Side-chain replacements in a minibinder against a bacterial response regulator

The site on this target, a bacterial two-component system response regulatory protein, posed a problem of mixed chemistry. Aromatic and aliphatic side chains lay among acidic and basic ones, on helices and adjoining loops, so a binder had to cover nonpolar surface without leaving nearby charges unpaired. All structures and binding effects described here were predicted by computation, and none was measured.

Target sequence: MKILFIEDHPLKQAQINKFVVENFSDCQIESKNSYISGLKELIKNHSNYDVLLLDISMPNYDISSEDSGGDWMPLAGKNILKEMYLRDIPTKAIVVTMHGSFDDGTKITELDSELKKEFSDNYIGYVFYSQLNEDWKDKICQLLKTFEK

Starting binder sequence: SRAYEEALRISRSAYDRLVAIGERNGDQAAILGYSDVQAVIKKTIEQNPDNPEIARRAAEEMLQFAERVEAAQ

In silico complex, binder last:
């Protein structure tokens, strides 16, 4: 199973990477840390991946010591799903979010309903991640098991 | 239908031309706007599979939009 993980939060990314690799044999995870780098990887190489793990909010460009990452994109993950739709990219997507609401006031349950309606060919559902519990571990395993080879 | 498939092909080609302009100009905000327009066009075509006139008009609108953007370069 090969996973593309588009996520900018280093601790969240590291914890999810570790858990998934430890619980799925022969799993490979490629990580991208921004909207542009994640989208470019999908456009070029989507056929290499079985599933996409996707945060909703992220910076436009990769952040480095010499680059601030450009504008913050509160709905970057939705824009990635829109680009996948427009380009007929068939990759299945699971949202992994730390937030119950977003900067535009949207609740995760409202966004989930919208994404299921608008992007039904790609969007599977979401996992709520928190450092305060381990509920996300069972949920991510449940959703990823359908892609295990 | 041939009209349906041709409309999707024309609108996608126009969208790809717009994305190329936005990339050349380094203008990601413009690209997001082009994506919003094409999403409406594509949904219009897909929601009316048995109406070739709606499909033709939607594809033509997208093509004309791309031509206006190109002319302003």
């Amino acid at each position: 199973m090969k996973i593309l993980f588009i996520e900018d939060h280093p601790l969240k990314q590291a914890q999810i990477n570790k858990f998934v690799v430890e619980n799925f044999s022969d799993c490979q995870i490629e990580s991208k840390n921004s909207y542009i780098s994640g989208l470019k990887e999908l456009i070029k190489n989507h056929s290499n991946y079985d599933v996409l793990l996707l945060d909703i909010s992220m910076p436009n460009y990769d952040i480095s010591s010499e680059d601030s990452g450009g504008d913050w994109m509160p709905l970057a993950g939705k824009n990635i799903l829109k680009e996948m739709y427009l380009r007929d990219i068939p990759t299945k997507a699971i949202v992994v979010t730390m937030h119950g609401s977003f900067d535009d006031g949207t609740k995760i349950t409202e966004l989930d309903s919208e994404l299921k309606k608008e992007f039904s060919d790609n969007y599977i559902g979401y996992v709520f991640y928190s450092q305060l519990n381990e509920d996300w571990k069972d949920k991510i395993c449940q959703l990823l098991k359908t892609f295990e080879k | 239908s041939r009209a349906y498939e041709e409309a999707l092909r024309i609108s996608r080609s126009a969208y790809d031309r717009l994305v190329a302009i936005g990339e050349r100009n380094g203008d990601q905000a413009a690209i997001l706007g082009y994506s919003d327009v094409q999403a409406v066009i594509k949904k219009t075509i897909e929601q009316n599979p048995d109406n070739p006139e709606i499909a033709r008009r939607a594809a033509e609108e997208m093509l004309q939009f791309a031509e206006r953007v190109e002319a302003a370069q």

The 73-residue binder met the site with two helices. Helix 1 supplied Arg12 and Tyr15, which faced the target between Glu83 and Asp88. Helix 2 supplied contacts from Leu32 to Glu46, spanning target Asn79 to Asp88. Each design was made from, and compared with, the best one so far, called the reference.

(1) Lys42 to Arg, in helix 2, sharply reduced predicted binding. The lysine had rested against target Tyr85, hydrogen-bonded to its backbone and formed a salt bridge with Asp88. Arginine kept the charge, but no reliable pose was obtained. Its broad, flat guanidinium group may have been unable to serve the same partners as the compact amine.

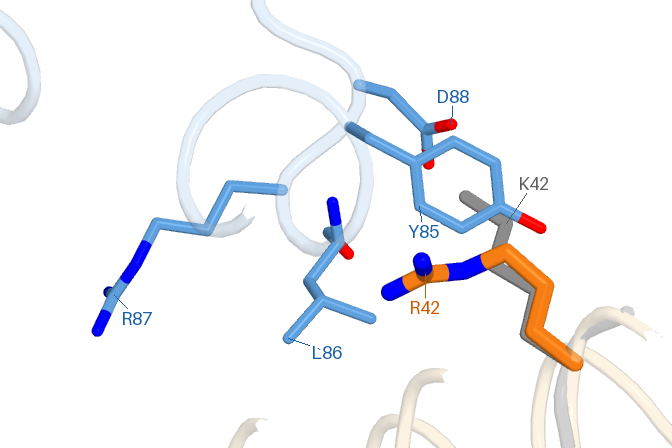
Lys42 to Arg, superposed on the reference pose near Tyr85 and Asp88, with the old side chain gray, the new one orange and target residues blue. Only one of the repeated predictions is pictured each time, with dashes for its possible hydrogen bonds; the description keeps to bonds found in a majority of the models.

(2) With Arg12 to Gln, in helix 1, the modelled interface deteriorated severely. The arginine had lain along target Arg87 and paired with Asp88. Glutamine is shorter and neutral, so loss of that salt bridge was a plausible cause, although the complex was too uncertain to inspect.

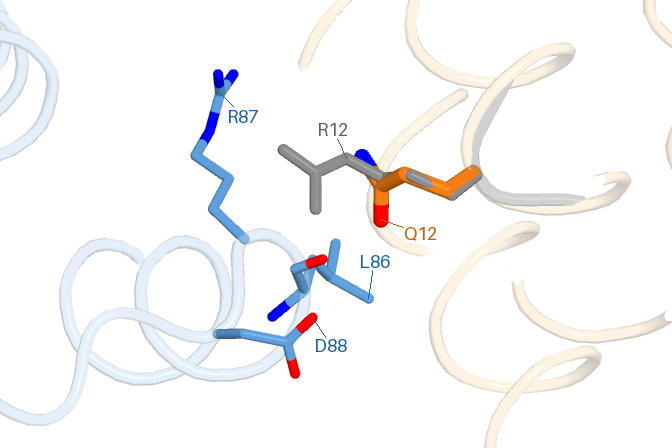
Arg12 to Gln, superposed on the reference pose near target Arg87 and Asp88.

(3) Tyr15 to Phe and Val19 to Arg, both in helix 1, together gave much lower predicted affinity. Tyr15 had hydrogen-bonded to target Glu83 and touched Leu86, while Val19 only grazed Arg87. Phenylalanine lacks the hydroxyl for that bond, and the new arginine could have been repelled by Arg87. No dependable pose emerged, and the two effects could not be separated.

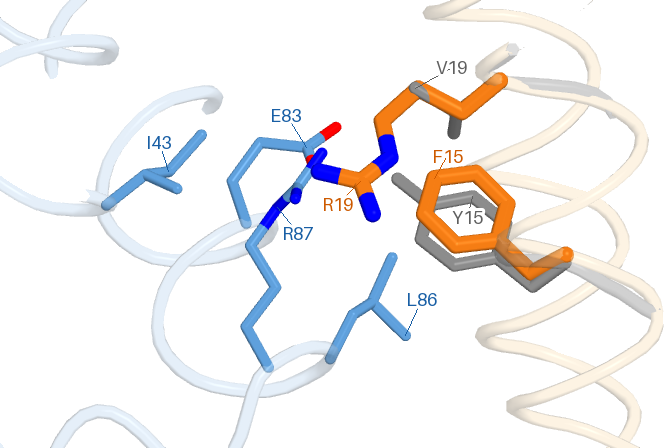
Tyr15 to Phe and Val19 to Arg, superposed on the reference pose near target Glu83, Leu86 and Arg87.

(4) Val19 to Leu, combined with Asp36 to Lys in helix 2, was predicted to be very harmful. The binder could not be placed with confidence. Leucine enlarged a residue at the fringe of target Arg87, while lysine reversed the charge that had paired with Lys82. Repulsion there seemed the likelier cause, but neither replacement was tested alone.

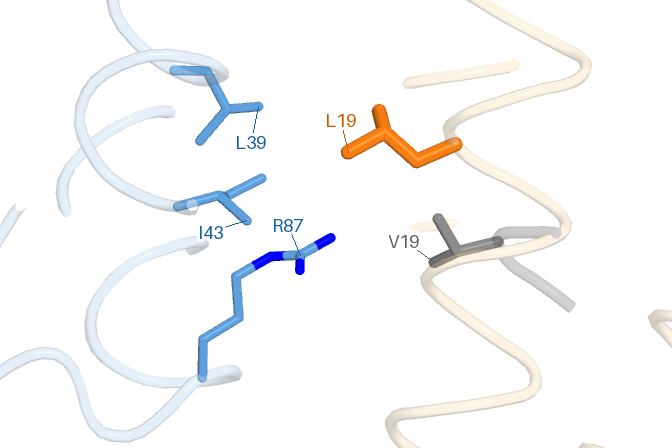
Val19 to Leu, with target Leu39, Ile43 and Arg87.

(5) Arg12 to Lys greatly reduced predicted binding and left the pose unresolved. Lysine could in principle still have paired with target Asp88. Together with design 2, this suggested that charge alone was insufficient, and that arginine's reach or its flat end beside Arg87 also mattered.

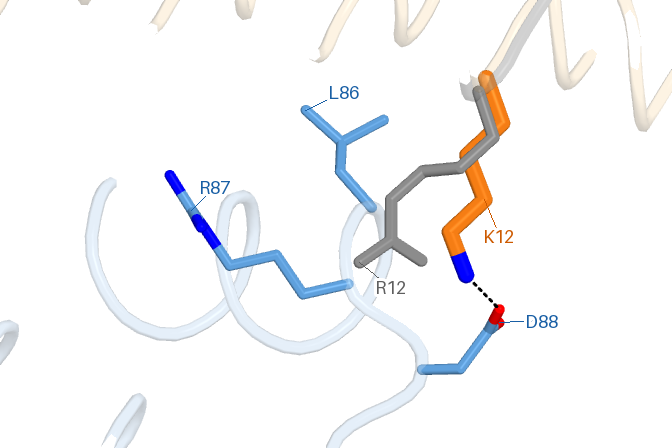
Arg12 to Lys, with target Leu86, Arg87 and Asp88.

(6) After Gly33 to Phe, in helix 2, predicted affinity was far lower. The glycine had made no consistent contact with the target and the new design had no reliable pose, so contacts did not explain the result. A large ring may have disturbed the binder's own packing.

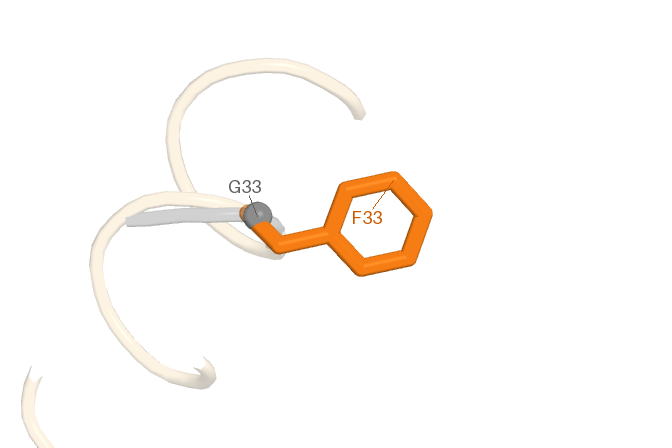
Gly33 to Phe, superposed on the reference pose, with no target residue near enough to be drawn.

(7) Ser35 to Pro, in helix 2, was predicted to be strongly harmful. Serine had hydrogen-bonded to target Glu83. Proline has neither a hydroxyl nor a backbone amide hydrogen, so it probably both removed that bond and strained the helix. No credible complex was obtained.

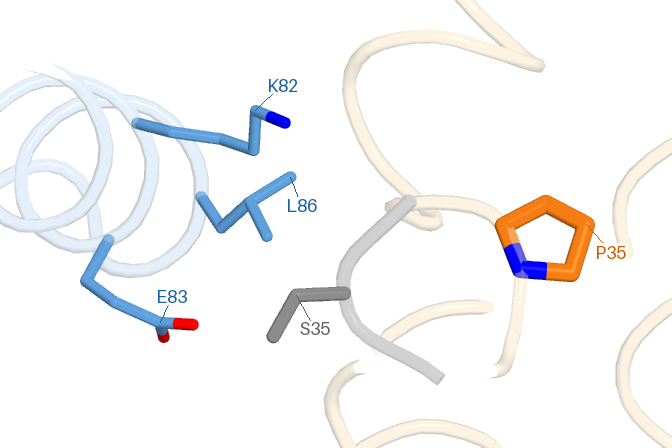
Ser35 to Pro, superposed on the reference pose near target Lys82, Glu83 and Leu86.

(8) With Gln38 to Tyr and Lys43 to Arg, both in helix 2, the modelled interface improved. Tyrosine lay against target Leu86 as glutamine had, but offered a broader nonpolar face. Arginine kept the lysine's contact with target Tyr85 and also reached Glu118, hydrogen-bonding to its backbone. Binder Ala39 lost contact with Lys82. Either replacement could have supplied the gain, and both were carried into the new reference.

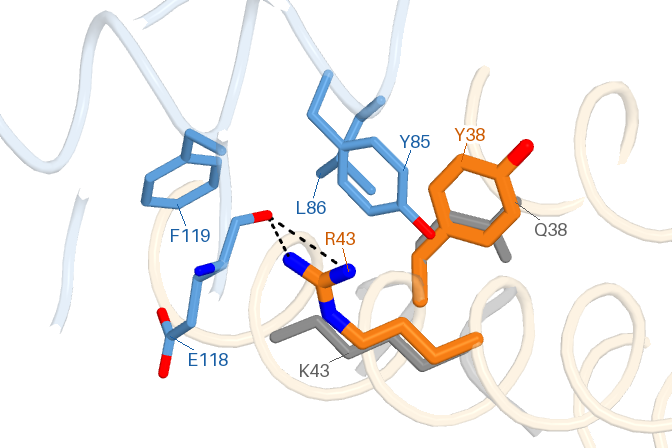
Gln38 to Tyr and Lys43 to Arg, with target Tyr85, Leu86, Glu118 and Phe119.

(9) Ala39 to Phe, in helix 2, improved predicted binding. The alanine had only brushed target Leu86, whereas the ring settled against Lys82, Tyr85, Leu86 and Phe119. These side chains, including the hydrocarbon stem of the lysine, apparently lined a nonpolar hollow that a methyl group had left unfilled. This design became the reference.

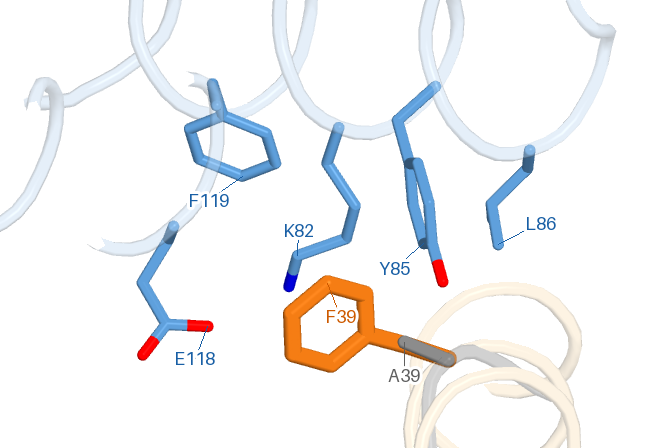
Ala39 to Phe, with target Lys82, Tyr85, Leu86 and Phe119.

(10) Phe39 to Glu gave much lower predicted affinity, with no trustworthy pose. Although target Lys82 offered a possible charge partner, glutamate gave up the ring's contacts with Tyr85, Leu86 and Phe119. Burying a carboxylate among those residues would probably have carried a high desolvation cost.

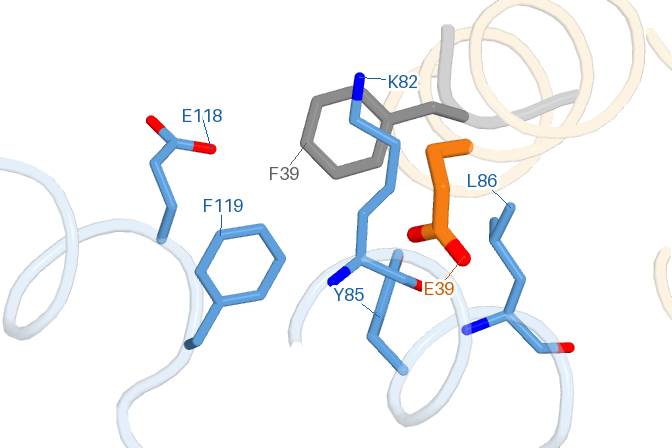
Phe39 to Glu, superposed on the reference pose near target Lys82, Tyr85, Leu86 and Phe119.

(11) Gln28 to Leu, at the start of helix 2, was predicted to be helpful. Glutamine had touched only target Ile36, and leucine extended the contact to Tyr35 and the loop residue Asn60. A branched hydrocarbon seemed better suited than a polar amide to this second, largely nonpolar patch. Leu28 joined the reference.

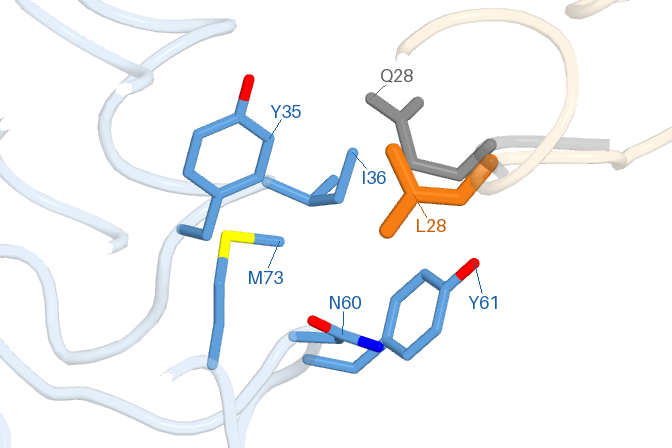
Gln28 to Leu, with target Tyr35, Ile36 and Asn60.

(12) When Leu28 to Phe was paired with Gln47 to Gly, also in helix 2, the modelled interface deteriorated markedly. The ring stayed on target Ile36 but exchanged Tyr35 and Asn60 for Lys40 and Tyr61. Binder Arg12 also lost a hydrogen bond that it made in the reference to the backbone of target Arg87. Position 47 had no stable target contact before or after, though glycine can loosen a helix. Either replacement may have been responsible.

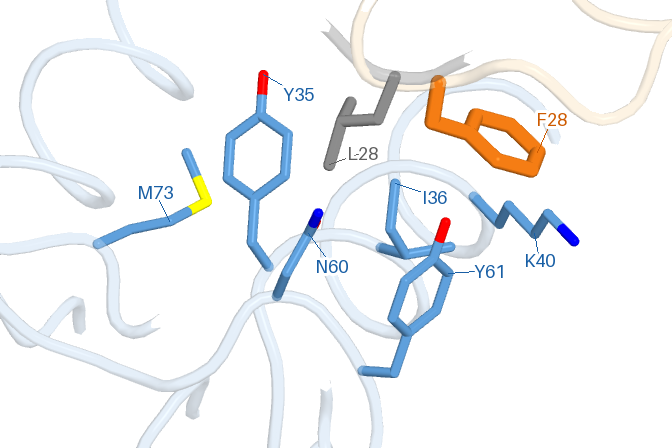
Leu28 to Phe, with target Tyr35, Ile36, Lys40, Asn60 and Tyr61.

(13) Ser35 to Thr together with Lys42 to Arg reduced predicted binding substantially. Threonine kept the hydrogen bond to target Glu83 and added close packing against it. Arg42 still paired with Asp88, but its packing and backbone hydrogen bond moved from Tyr85 to Leu86.

Elsewhere, binder Arg12 lost its salt bridge to Asp88, shifted its backbone bond from Arg87 to Leu86 and came near the like charge of Arg87. Binder Tyr15 lost contact with Leu86, while Leu32 gained one with Met73. Given design 1, Arg42 was the likelier cause, perhaps by displacing Arg12 from their shared acidic partner. The effect of threonine alone remained unknown.

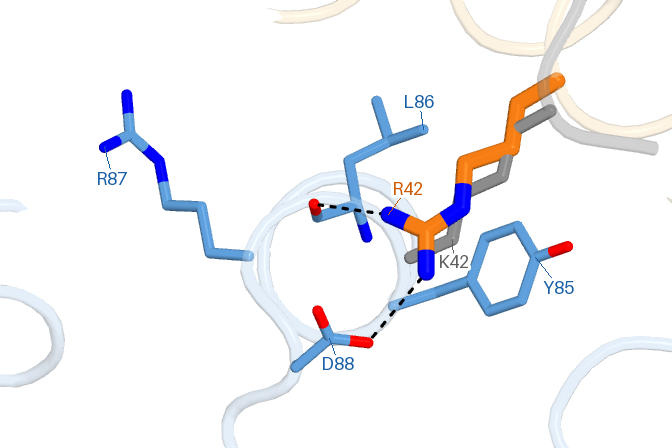
Lys42 to Arg, with target Tyr85, Leu86, Arg87 and Asp88.

(14) Phe39 to His and Lys42 to Gln were jointly predicted to be very harmful. Histidine offered a smaller, more polar ring to the target hollow around Tyr85 and Leu86, and glutamine removed the charge facing Asp88. The pose was too uncertain to show which mattered more.

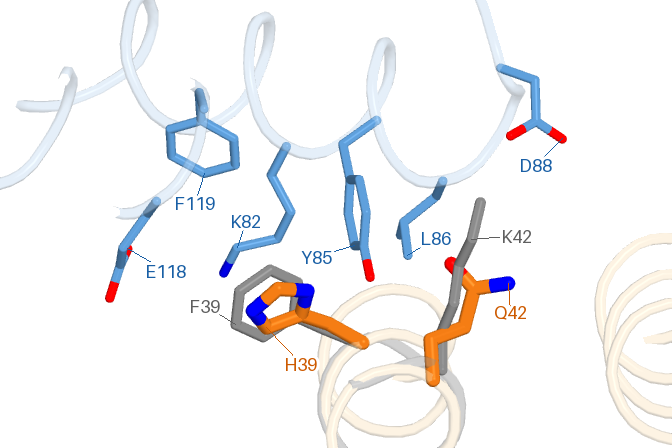
Phe39 to His and Lys42 to Gln, superposed on the reference pose near target Tyr85, Leu86, Asp88 and Phe119.

(15) Ser35 to Pro, now made in the current reference, gave far lower predicted affinity. Unlike design 7, this one yielded a pose. The hydrogen bond to target Glu83 was gone, and proline only skimmed Lys82, Glu83 and Leu86. Binder Leu28 lost Tyr35 and Ile36, and Leu32 lost Tyr35, suggesting that the disturbance spread to the start of helix 2.

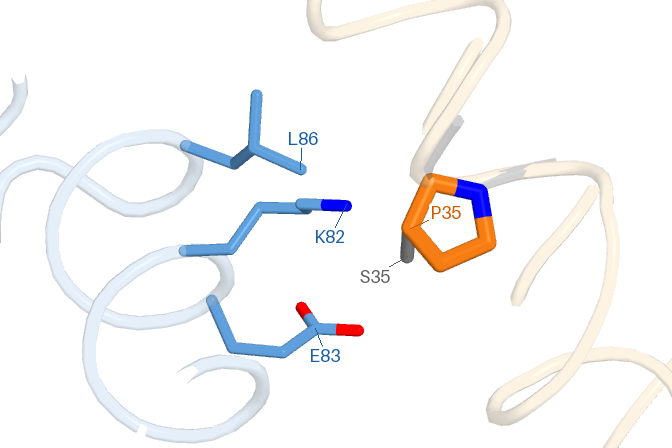
Ser35 to Pro, with target Lys82, Glu83 and Leu86.

(16) With Arg12 to Asp and Tyr38 to Glu, the modelled interface deteriorated greatly, and no reliable pose remained. Aspartate put a negative charge where arginine had paired with target Asp88 and bonded to the Arg87 backbone. Glutamate put another where a ring had covered Leu86. Designs 2 and 5 suggested that losing Arg12 could have sufficed, so the cost of Glu38 was undetermined.

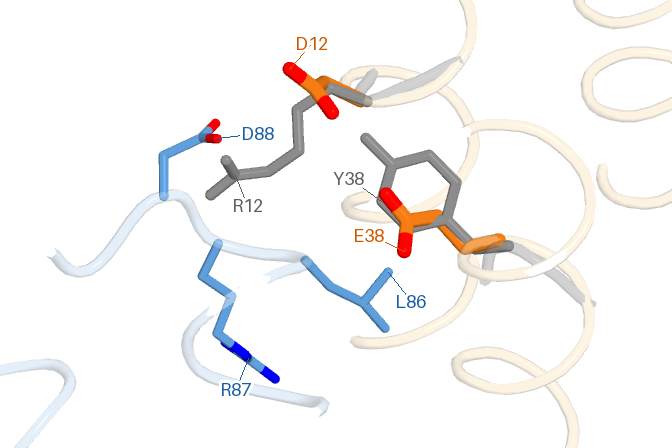
Arg12 to Asp and Tyr38 to Glu, superposed on the reference pose near target Leu86, Arg87 and Asp88.

(17) Lys42 to Trp caused a large fall in predicted binding. The binder's placement became uncertain. A bulky, neutral indole could not replace the salt bridge to target Asp88 and probably fitted poorly beside Tyr85, consistent with a need for a slender, positively charged side chain.

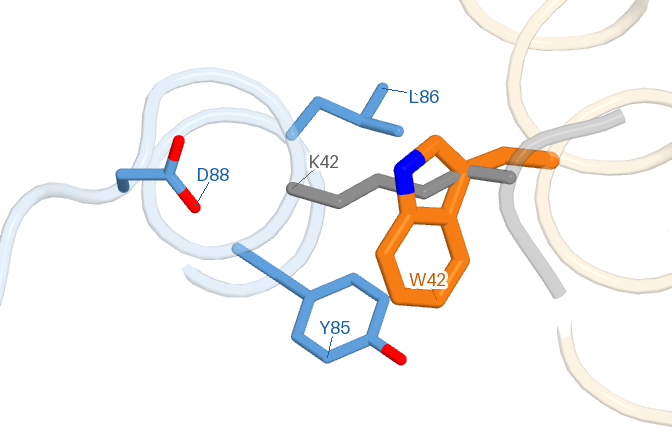
Lys42 to Trp, superposed on the reference pose near target Tyr85, Leu86 and Asp88.

Design 11 was the best overall. It carried Gln28 to Leu, Gln38 to Tyr, Ala39 to Phe and Lys43 to Arg, all in helix 2. Its interface was modelled with confidence, and its predicted binding was much improved over the start.

Final binder sequence: SRAYEEALRISRSAYDRLVAIGERNGDLAAILGYSDVYFVIKRTIEQNPDNPEIARRAAEEMLQFAERVEAAQ

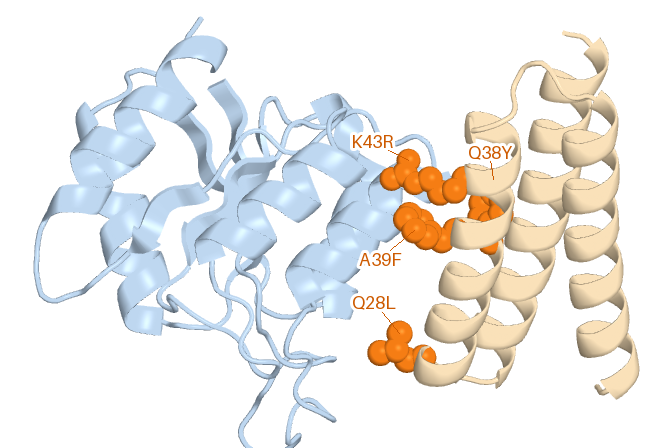
The final complex, with the target pale blue, the binder pale orange and side chains that differ from the start as orange spheres.

For this target, the predictions favored added nonpolar contact within a preserved polar network. The clearest preferences were for phenylalanine at binder position 39, among target Lys82, Tyr85, Leu86 and Phe119, and leucine at 28, against Tyr35, Ile36 and Asn60. Tyr38 over target Leu86 and Arg43 reaching Glu118 were supported as a pair.

Around target Asp88, the predictions favored arginine specifically at binder position 12 and lysine at 42. The final model also retained hydrogen bonds from binder Tyr15 and Ser35 to target Glu83, the salt bridge from Asp36 to Lys82, and the contacts of Leu32 with Tyr35 and Glu46 with Tyr85, although Leu32 and Glu46 were never varied. The changes to avoid, according to the predictions, were lysine–arginine exchanges or loss of positive charge at 12 and 42, an acid at 39, proline at 35 and a bulky ring at 33. Charge reversal at 36, loss of the Tyr15 hydroxyl and a larger ring at 28 were also suspect, but were tested only alongside other replacements.